# Shaping a Minibinder Against a Four-Helix Bundle

The target was a bacterial four-helix bundle protein, possibly one domain of a longer chain. The site combined its N-terminal segment with an arginine-rich helical surface.

Target sequence: MAYLRMEDTDVYLRATKLSNLAYGIVGAWEFLPQRTVGIQLVRALDSIGANLVEGDGRETRADGVRFLVMARASARESRHWLGVARDRALINEPEASQMNEEITVVGKMVSKMIEVRKATRAVREETASYDPLKSVG

Starting binder, 68 residues in three helices: DDEVDEFADEAEDFIVRNFGVQGDDDLKKLASLYREFVDPLRKADNPGDAREAFREFMEKAKILLRDR

Co-folded model of the target and the binder:
């Protein structure tokens, strides 16, 4: 089964493309900003995809919402470090604006995945309590 | 029973993996489709019936996603 693995999803591909873009940008920075702000920005962005994949495993399925929440938190952290990079003139405004918009898109996509997971778990719990009293027929 | 849970897990994962797009209409449609799938899955008397319910869910879900 499975037309898509998590690594094939739009949210994962966007997150990894974004982290790869940041990696290239940070790679051109001077030593101090690269080793401080740069490391934090790239790690936060890489953590989005890492958390998405971690939450996708069968053995961690019960914790899937938690890993999605952590992926969203990583997106929020990356916005913070992008802001620091912008304030220190390490990223030009077009790049910063583009990355900020993409972080927002990814965060919204992860929020949607959280809602889907919660909704399907709610249905599953409702039907697991399914009972002859409810199903006369 | 483990097979019922496995099919429910696979359907849930499929829905989650294929939704990272915006739009509450997509969420509602897939949640509704998932609910329609789980009822016959829970009523299945054997693995064959459960597999058929899952197959029908997947066919409907693929059509819904293709029409996005």
């Amino acid at each position: 089964m499975a037309y898509l693995r998590m690594e094939d999803t739009d949210v994962y591909l966007r997150a990894t493309k974004l982290s790869n873009l940041a990696y290239g940008i940070v790679g051109a920075w001077e030593f101090l900003p690269q080793r401080t702000v740069g490391i934090q920005l790239v790690r936060a962005l890489d953590s989005i995809g890492a958390n998405l994949v971690e939450g996708d495993g069968r053995e961690t399925r019960a914790d899937g919402v938690r890993f999605l929440v952590m992926a969203r938190a990583s997106a929020r952290e990356s916005r913070h470090w992008l802001g620091v990079a912008r304030d220190r003139a390490l990223i030009n405004e077009p790049e910063a604006s583009q990355m900020n918009e993409e972080i927002t898109v990814v965060g919204k996509m992860v929020s949607k995945m959280i809602e889907v997971r919660k909704a399907t778990r709610a249905v599953r719990e409702e039907t697991a309590s399914y009972d002859p009293l409810k199903s006369v027929g | 029973d483990d097979e019922v849970d496995e099919f429910a897990d696979e359907a849930e994962d499929f829905i989650v993996r294929n939704f990272g797009v915006q739009g509450d209409d997509d969420l509602k449609k897939l949640a509704s489709l998932y609910r329609e799938f789980v009822d016959p899955l829970r009523k299945a008397d054997n693995p064959g019936d459960a597999r058929e319910a899952f197959r029908e869910f997947m066919e409907k879900a693929k059509i819904l996603l293709r029409d996005r």

All structures and effects on binding were computed, and none was tested experimentally. Each design was compared with the best so far, the baseline, and its changes to the binder were kept only where stated.

## 1. Arg17→Asn

In the binder's first helix, Arg17 paired with the target's Asp56, hydrogen-bonded to its Leu4 backbone and touched its Arg5 and Thr9. Upon this change, the complex was predicted to form less readily. No reliable pose emerged; asparagine was probably too short to span these partners.

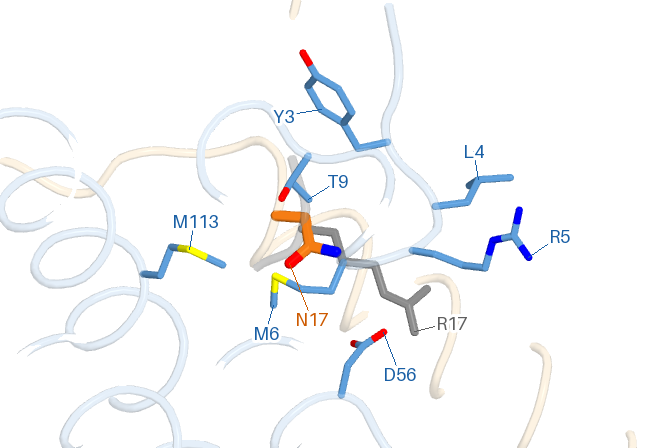
Arg17→Asn near the target's Leu4, Arg5, Thr9 and Asp56, with the old side chain gray, the new one orange and the target's residues blue. These views use one predicted model apiece and draw its polar contacts as dashes; a bond that most other predictions lack is treated as absent in the text.

## 2. Glu12→Trp

Glu12, also in helix 1, formed salt bridges with the target's Arg117, Arg121 and Arg124 and hydrogen-bonded to its Thr120. With tryptophan, predicted association was disfavored. The placement became uncertain, perhaps because a bulky neutral ring suited this positive cluster poorly.

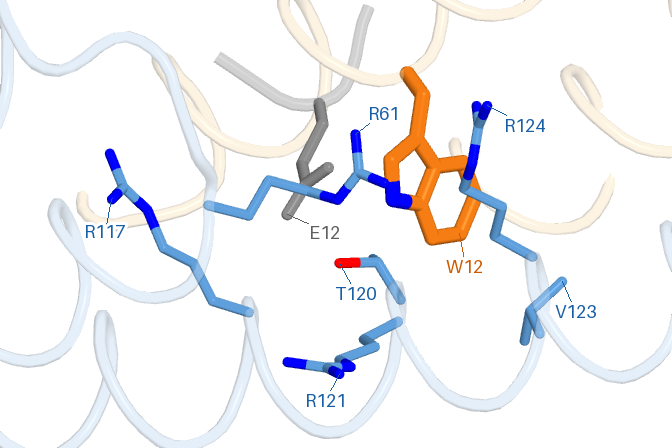
Glu12→Trp beside the target's Arg117, Thr120, Arg121 and Arg124.

## 3. Glu12→Tyr

When tyrosine replaced the same arginine-bound glutamate, the modelled complex was weaker. Again no dependable pose appeared, suggesting that a hydroxyl could not stand in for a carboxylate.

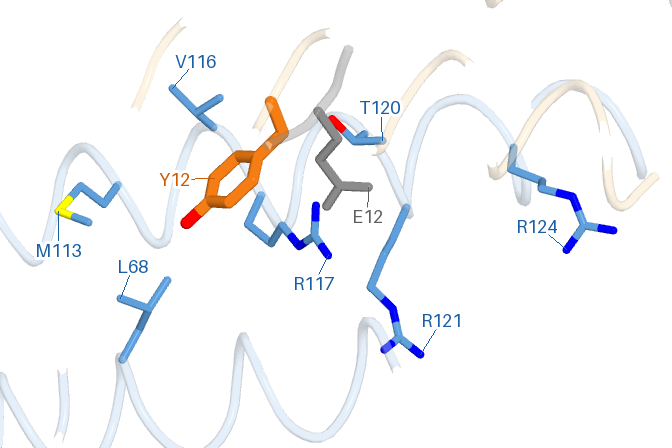
Gly-free view aside, Glu12→Tyr is shown among the target's Arg117, Thr120, Arg121 and Arg124.

## 4. Gly20→Ser

Gly20, in the loop after helix 1, grazed the target's Met109 and Met113. The serine variant was modelled as a weaker binder. Its position was unresolved; the turn may have needed glycine's backbone freedom.

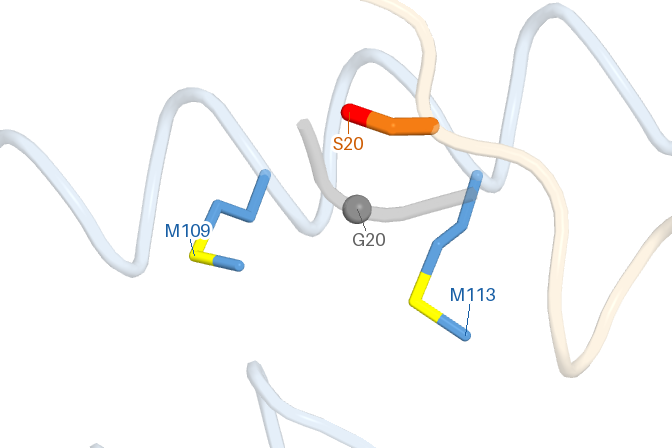
Gly20→Ser, laid onto the baseline's pose, near the target's Met109 and Met113.

## 5. Glu3→Leu/Glu12→Asp

Glu3 had no lasting target contact, while Glu12 engaged three target arginines. This variant was predicted to bind more tightly and became the baseline. Leu3 stayed clear, and Asp12 kept only the bridge to the target's Arg124. The binder's Arg42 gained hydrogen bonds to the target's Thr127 and Arg124 backbone. A shorter acid may have let the helices settle differently, but neither change was tested alone.

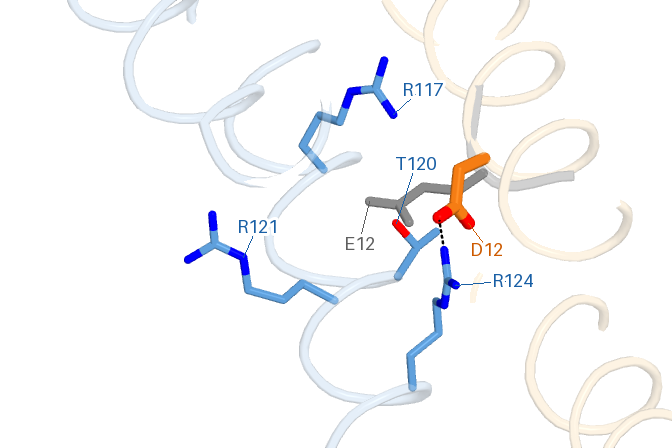
Glu12→Asp with the target's Arg117, Thr120, Arg121 and Arg124.

## 6. Asn18→Tyr/Leu27→Met

Asn18 brushed the target's Leu4, and Leu27, in helix 2, rested on its Glu115 and Val116. Predicted engagement faded. Both replacements kept those contacts, but the binder's Asp24 lost a salt bridge to the target's Lys112, and its Val21 left the target's Met109. Either change could have been responsible.

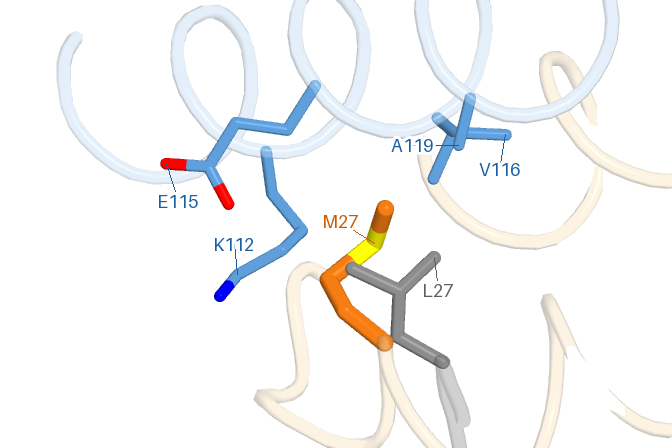
Leu27→Met near the target's Lys112, Glu115 and Val116.

## 7. Asp13→Glu/Arg35→Glu

Asp13 bridged the target's Arg61 and Arg117, close to its Asp56. Arg35, in helix 2, touched the target's Val123 and paired with its Glu126. The complex was computed to form far less readily, with no credible pose. Charge reversal opposite Glu126 was a plausible cause, though the longer acid at 13 may have contributed.

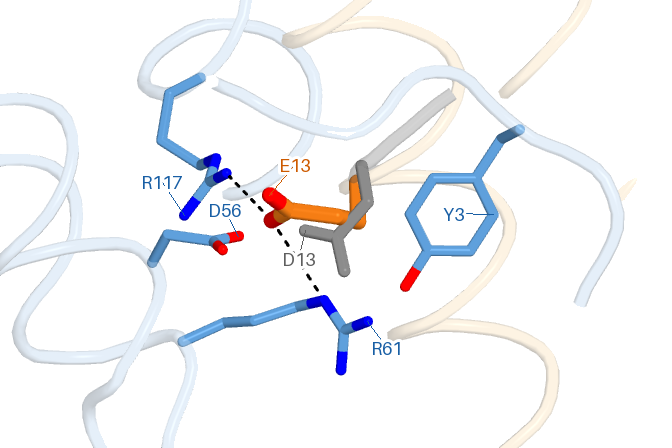
Asp13→Glu among the target's Asp56, Arg61 and Arg117.

## 8. Asp13→Tyr/Arg17→Ile

Asp13 paired with the target's Arg61 and Arg117, and Arg17 with its Asp56 and Leu4 backbone. Predicted association was strongly disfavored. No trustworthy arrangement emerged, possibly because two neighboring polar anchors vanished together.

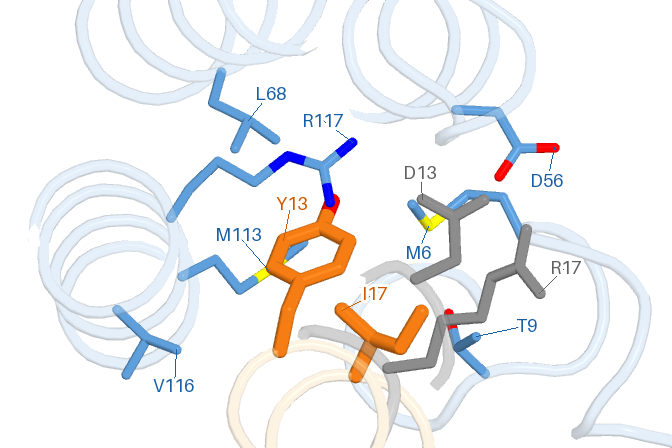
Asp13→Tyr/Arg17→Ile near the target's Met6, Thr9, Asp56 and Arg117.

## 9. Asp9→Gln

Asp9, in helix 1, bridged the target's Arg61 and Arg124. With glutamine, the modelled complex was weaker. Gln9 merely lay against Arg61, and the binder's Asp5 also lost its bridge to Arg124. The longer amide seemingly fitted poorly between the arginines.

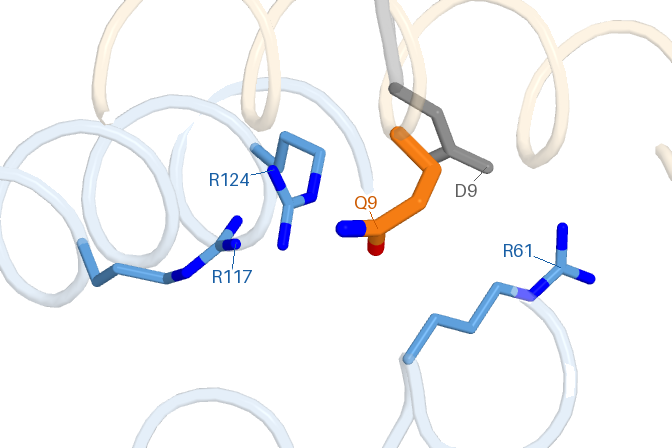
Asp9→Gln beside the target's Arg61 and Arg124.

## 10. Glu6→Lys/Glu10→Ile

In helix 1, Glu6 now had no stable partner, and Glu10 skimmed the target's Tyr3. The variant appeared in the model to bind more weakly. Neither new residue held a contact. Losing negative charge near an arginine-rich surface might explain the result.

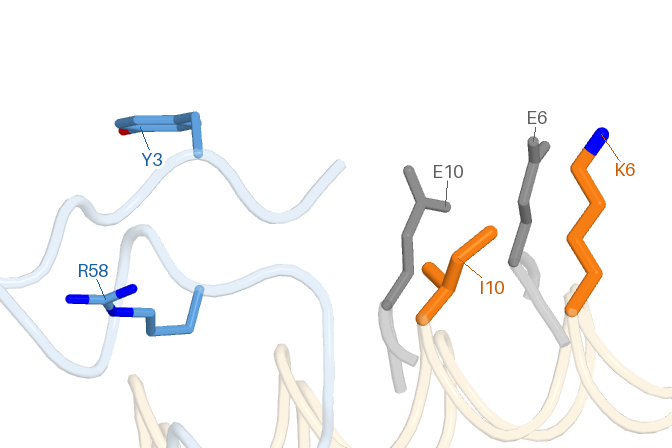
Glu6→Lys/Glu10→Ile near the target's Tyr3 and Arg58.

## 11. Asp9→Asn

Asparagine replaced the aspartate bridging the target's Arg61 and Arg124. This variant was predicted to bind about as tightly, and the baseline stood. Asn9 hydrogen-bonded to both arginines. Set beside glutamine, this suggested that length mattered more than charge here.

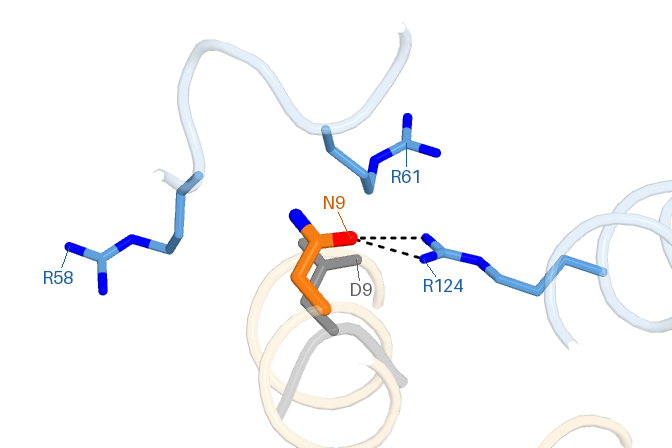
Asp9→Asn with the target's Arg61 and Arg124.

## 12. Ile15→Glu

Ile15, in helix 1, lay against the target's Val116 and Thr120. Predicted engagement fell sharply, and the pose became unreliable. Burying a carboxylate against this largely nonpolar patch was probably costly.

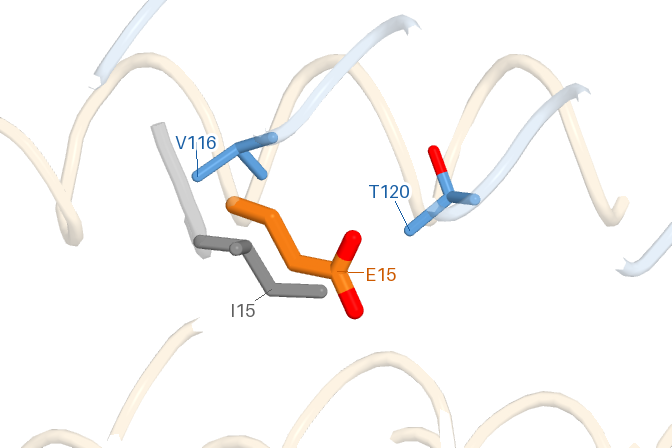
Ile15→Glu facing the target's Val116 and Thr120.

## 13. Ala8→Met

Ala8, in helix 1, touched the target's Arg124. With methionine, the complex was predicted to form more readily, making this the baseline. Met8 kept that contact, and the binder's Phe19 reached the target's Val116. The longer side chain probably covered more of the arginine's hydrocarbon stem.

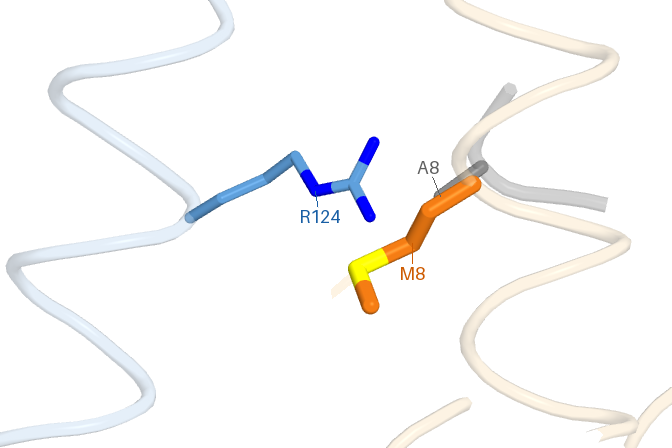
Ala8→Met against the target's Arg124.

## 14. Asp5→Glu/Tyr34→Phe

Asp5 paired with the target's Arg124, while Tyr34, in helix 2, contacted its Thr120, Val123 and Arg124. Computed association was on par with the baseline, which remained. Both replacements preserved these contacts, as their similar chemistry would suggest. The binder's Asp12 added links to the target's Arg117 and Thr120 without evident benefit.

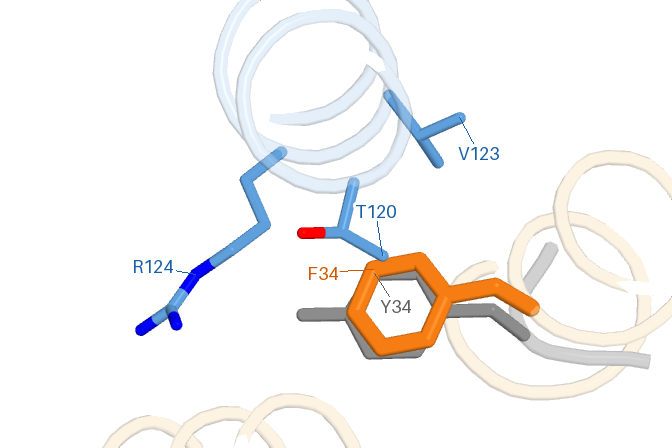
Tyr34→Phe beside the target's Thr120, Val123 and Arg124.

## 15. Val38→Ile

Val38, in helix 2, sat on the target's Val123 and Thr127. When isoleucine was introduced, the predicted complex was weaker. Ile38 retained only Thr127, and the binder's Asp5 lost its bridge to the target's Arg124. The extra carbon may have nudged the helices out of position.

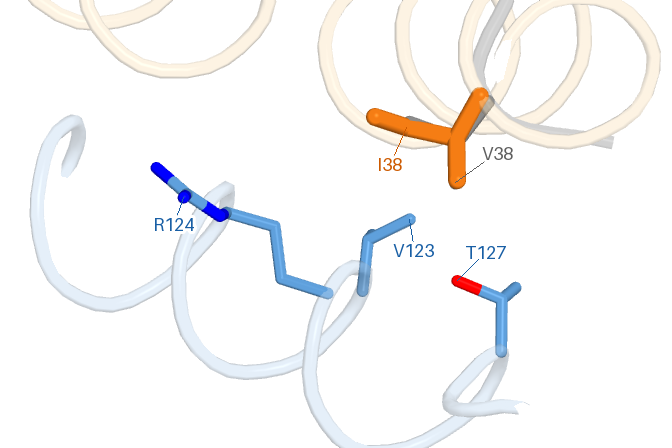
Val38→Ile near the target's Val123 and Thr127.

## 16. Arg17→Tyr

Arg17 now hydrogen-bonded to the target's Tyr3, touched its Arg5 and paired with its Asp56. The tyrosine variant was modelled as a stronger binder and became the baseline. Tyr17 nestled against the target's Tyr3, Leu4, Arg5, Met6 and Thr9 and hydrogen-bonded to Asp56. The binder's Phe14 and Asn18 also met the target's N-terminal segment. Unlike asparagine or isoleucine, tyrosine apparently offered both broad packing and a far-reaching polar tip.

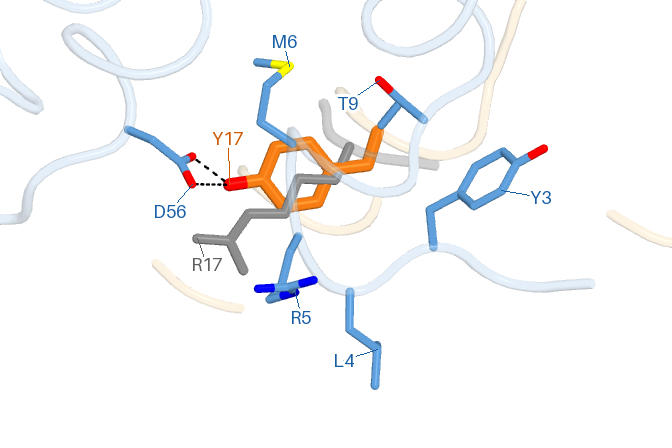
Arg17→Tyr among the target's Tyr3, Leu4, Arg5, Met6, Thr9 and Asp56.

## 17. Lys62→Glu

Lys62, in helix 3, had no persistent target contact. With glutamate, the variant was predicted to bind more tightly and became the baseline. Glu62 only grazed the target's Ala2. The binder's Val21 and Leu30 gained the target's Ala119 and Thr120, respectively, while its Ile15 and Leu27 left the target's Val116. Direct contact explained little; added negative charge may have helped.

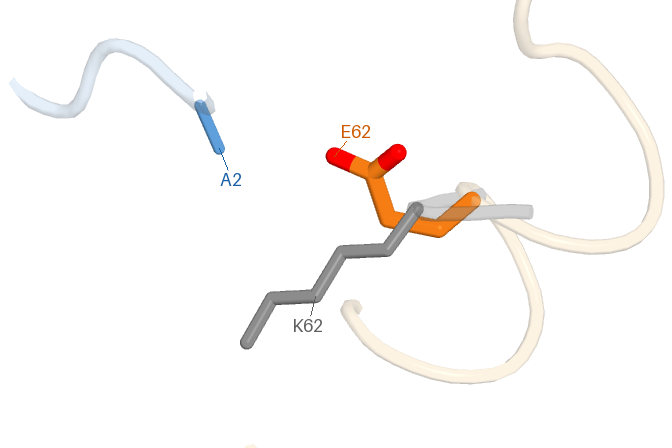
Lys62→Glu near the target's Ala2.

## 18. Ala31→Leu/Tyr34→Phe

In helix 2, Ala31 lightly touched the target's Val123 and Thr127, and Tyr34 leaned on its Val123 and Arg124. Predicted engagement declined. Leu31 reached the target's Ala119 and Thr120, and Phe34 added Thr120, but the binder's Val21 and Leu30 lost their packing in that area. The new contacts seemed to displace existing ones.

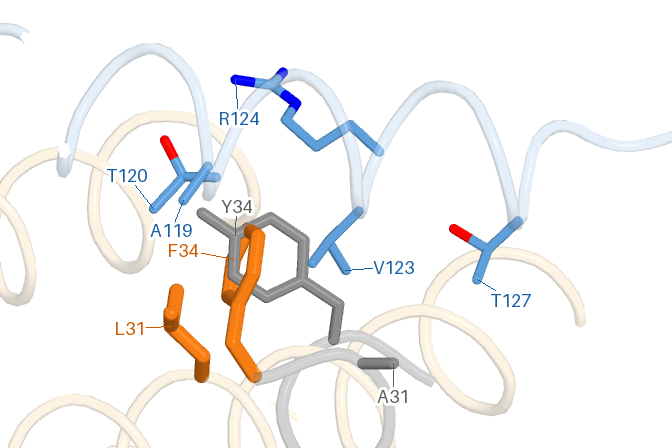
Ala31→Leu/Tyr34→Phe near the target's Ala119, Thr120, Val123 and Arg124.

## 19. Tyr34→Phe

Here only Tyr34, lying on the target's Val123 and Arg124, was changed. The complex was predicted to form less readily. Phe34 added the target's Thr120, and the same Val21 and Leu30 contacts disappeared, so that loss did not require Leu31. Since phenylalanine was tolerated alongside Glu5 in design 14, the hydroxyl's value probably depended on context.

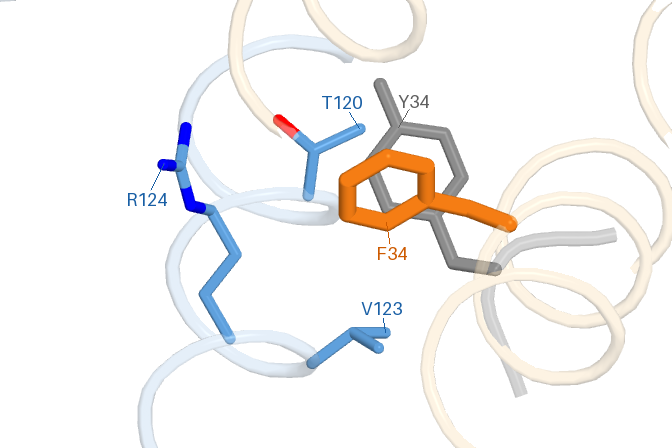
Tyr34→Phe, with the old binder laid onto the new pose, beside the target's Thr120, Val123 and Arg124.

## What the target wanted

Design 17 was best overall, carrying Glu3→Leu/Ala8→Met/Glu12→Asp/Arg17→Tyr/Lys62→Glu. It had a confidently modelled interface and was predicted to bind far better than the start.

Its sequence: DDLVDEFMDEADDFIVYNFGVQGDDDLKKLASLYREFVDPLRKADNPGDAREAFREFMEKAEILLRDR

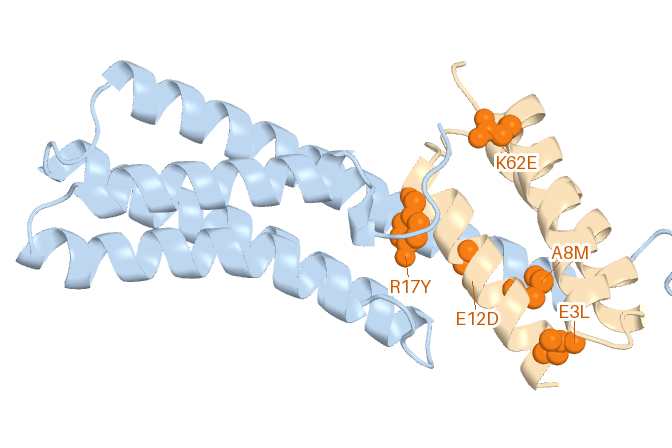
The whole final complex, with the target pale blue, the binder pale orange and side chains differing from the start as orange spheres.

Helix 1 carried most of the interface. The predictions favored short acids at binder positions 9, 12 and 13, facing the target's Arg124 and Arg117, though asparagine also served at 9. They favored methionine at 8 against Arg124, and tyrosine at 17 between the target's N-terminal segment and Asp56, flanked by the binder's Phe14 and Asn18.

The binder's Ile15, Val16, Val21, Leu30 and Tyr34 supplied nonpolar packing along the target helix from Met113 to Arg124. Glutamate was preferred to lysine at 62, away from the main contacts.

The predictions argued against aromatic rings at binder position 12, an acid at 15, glutamine at 9 and asparagine at 17. They also favored leaving Gly20, Tyr34 and Val38 alone, since even small substitutions there could lower predicted binding.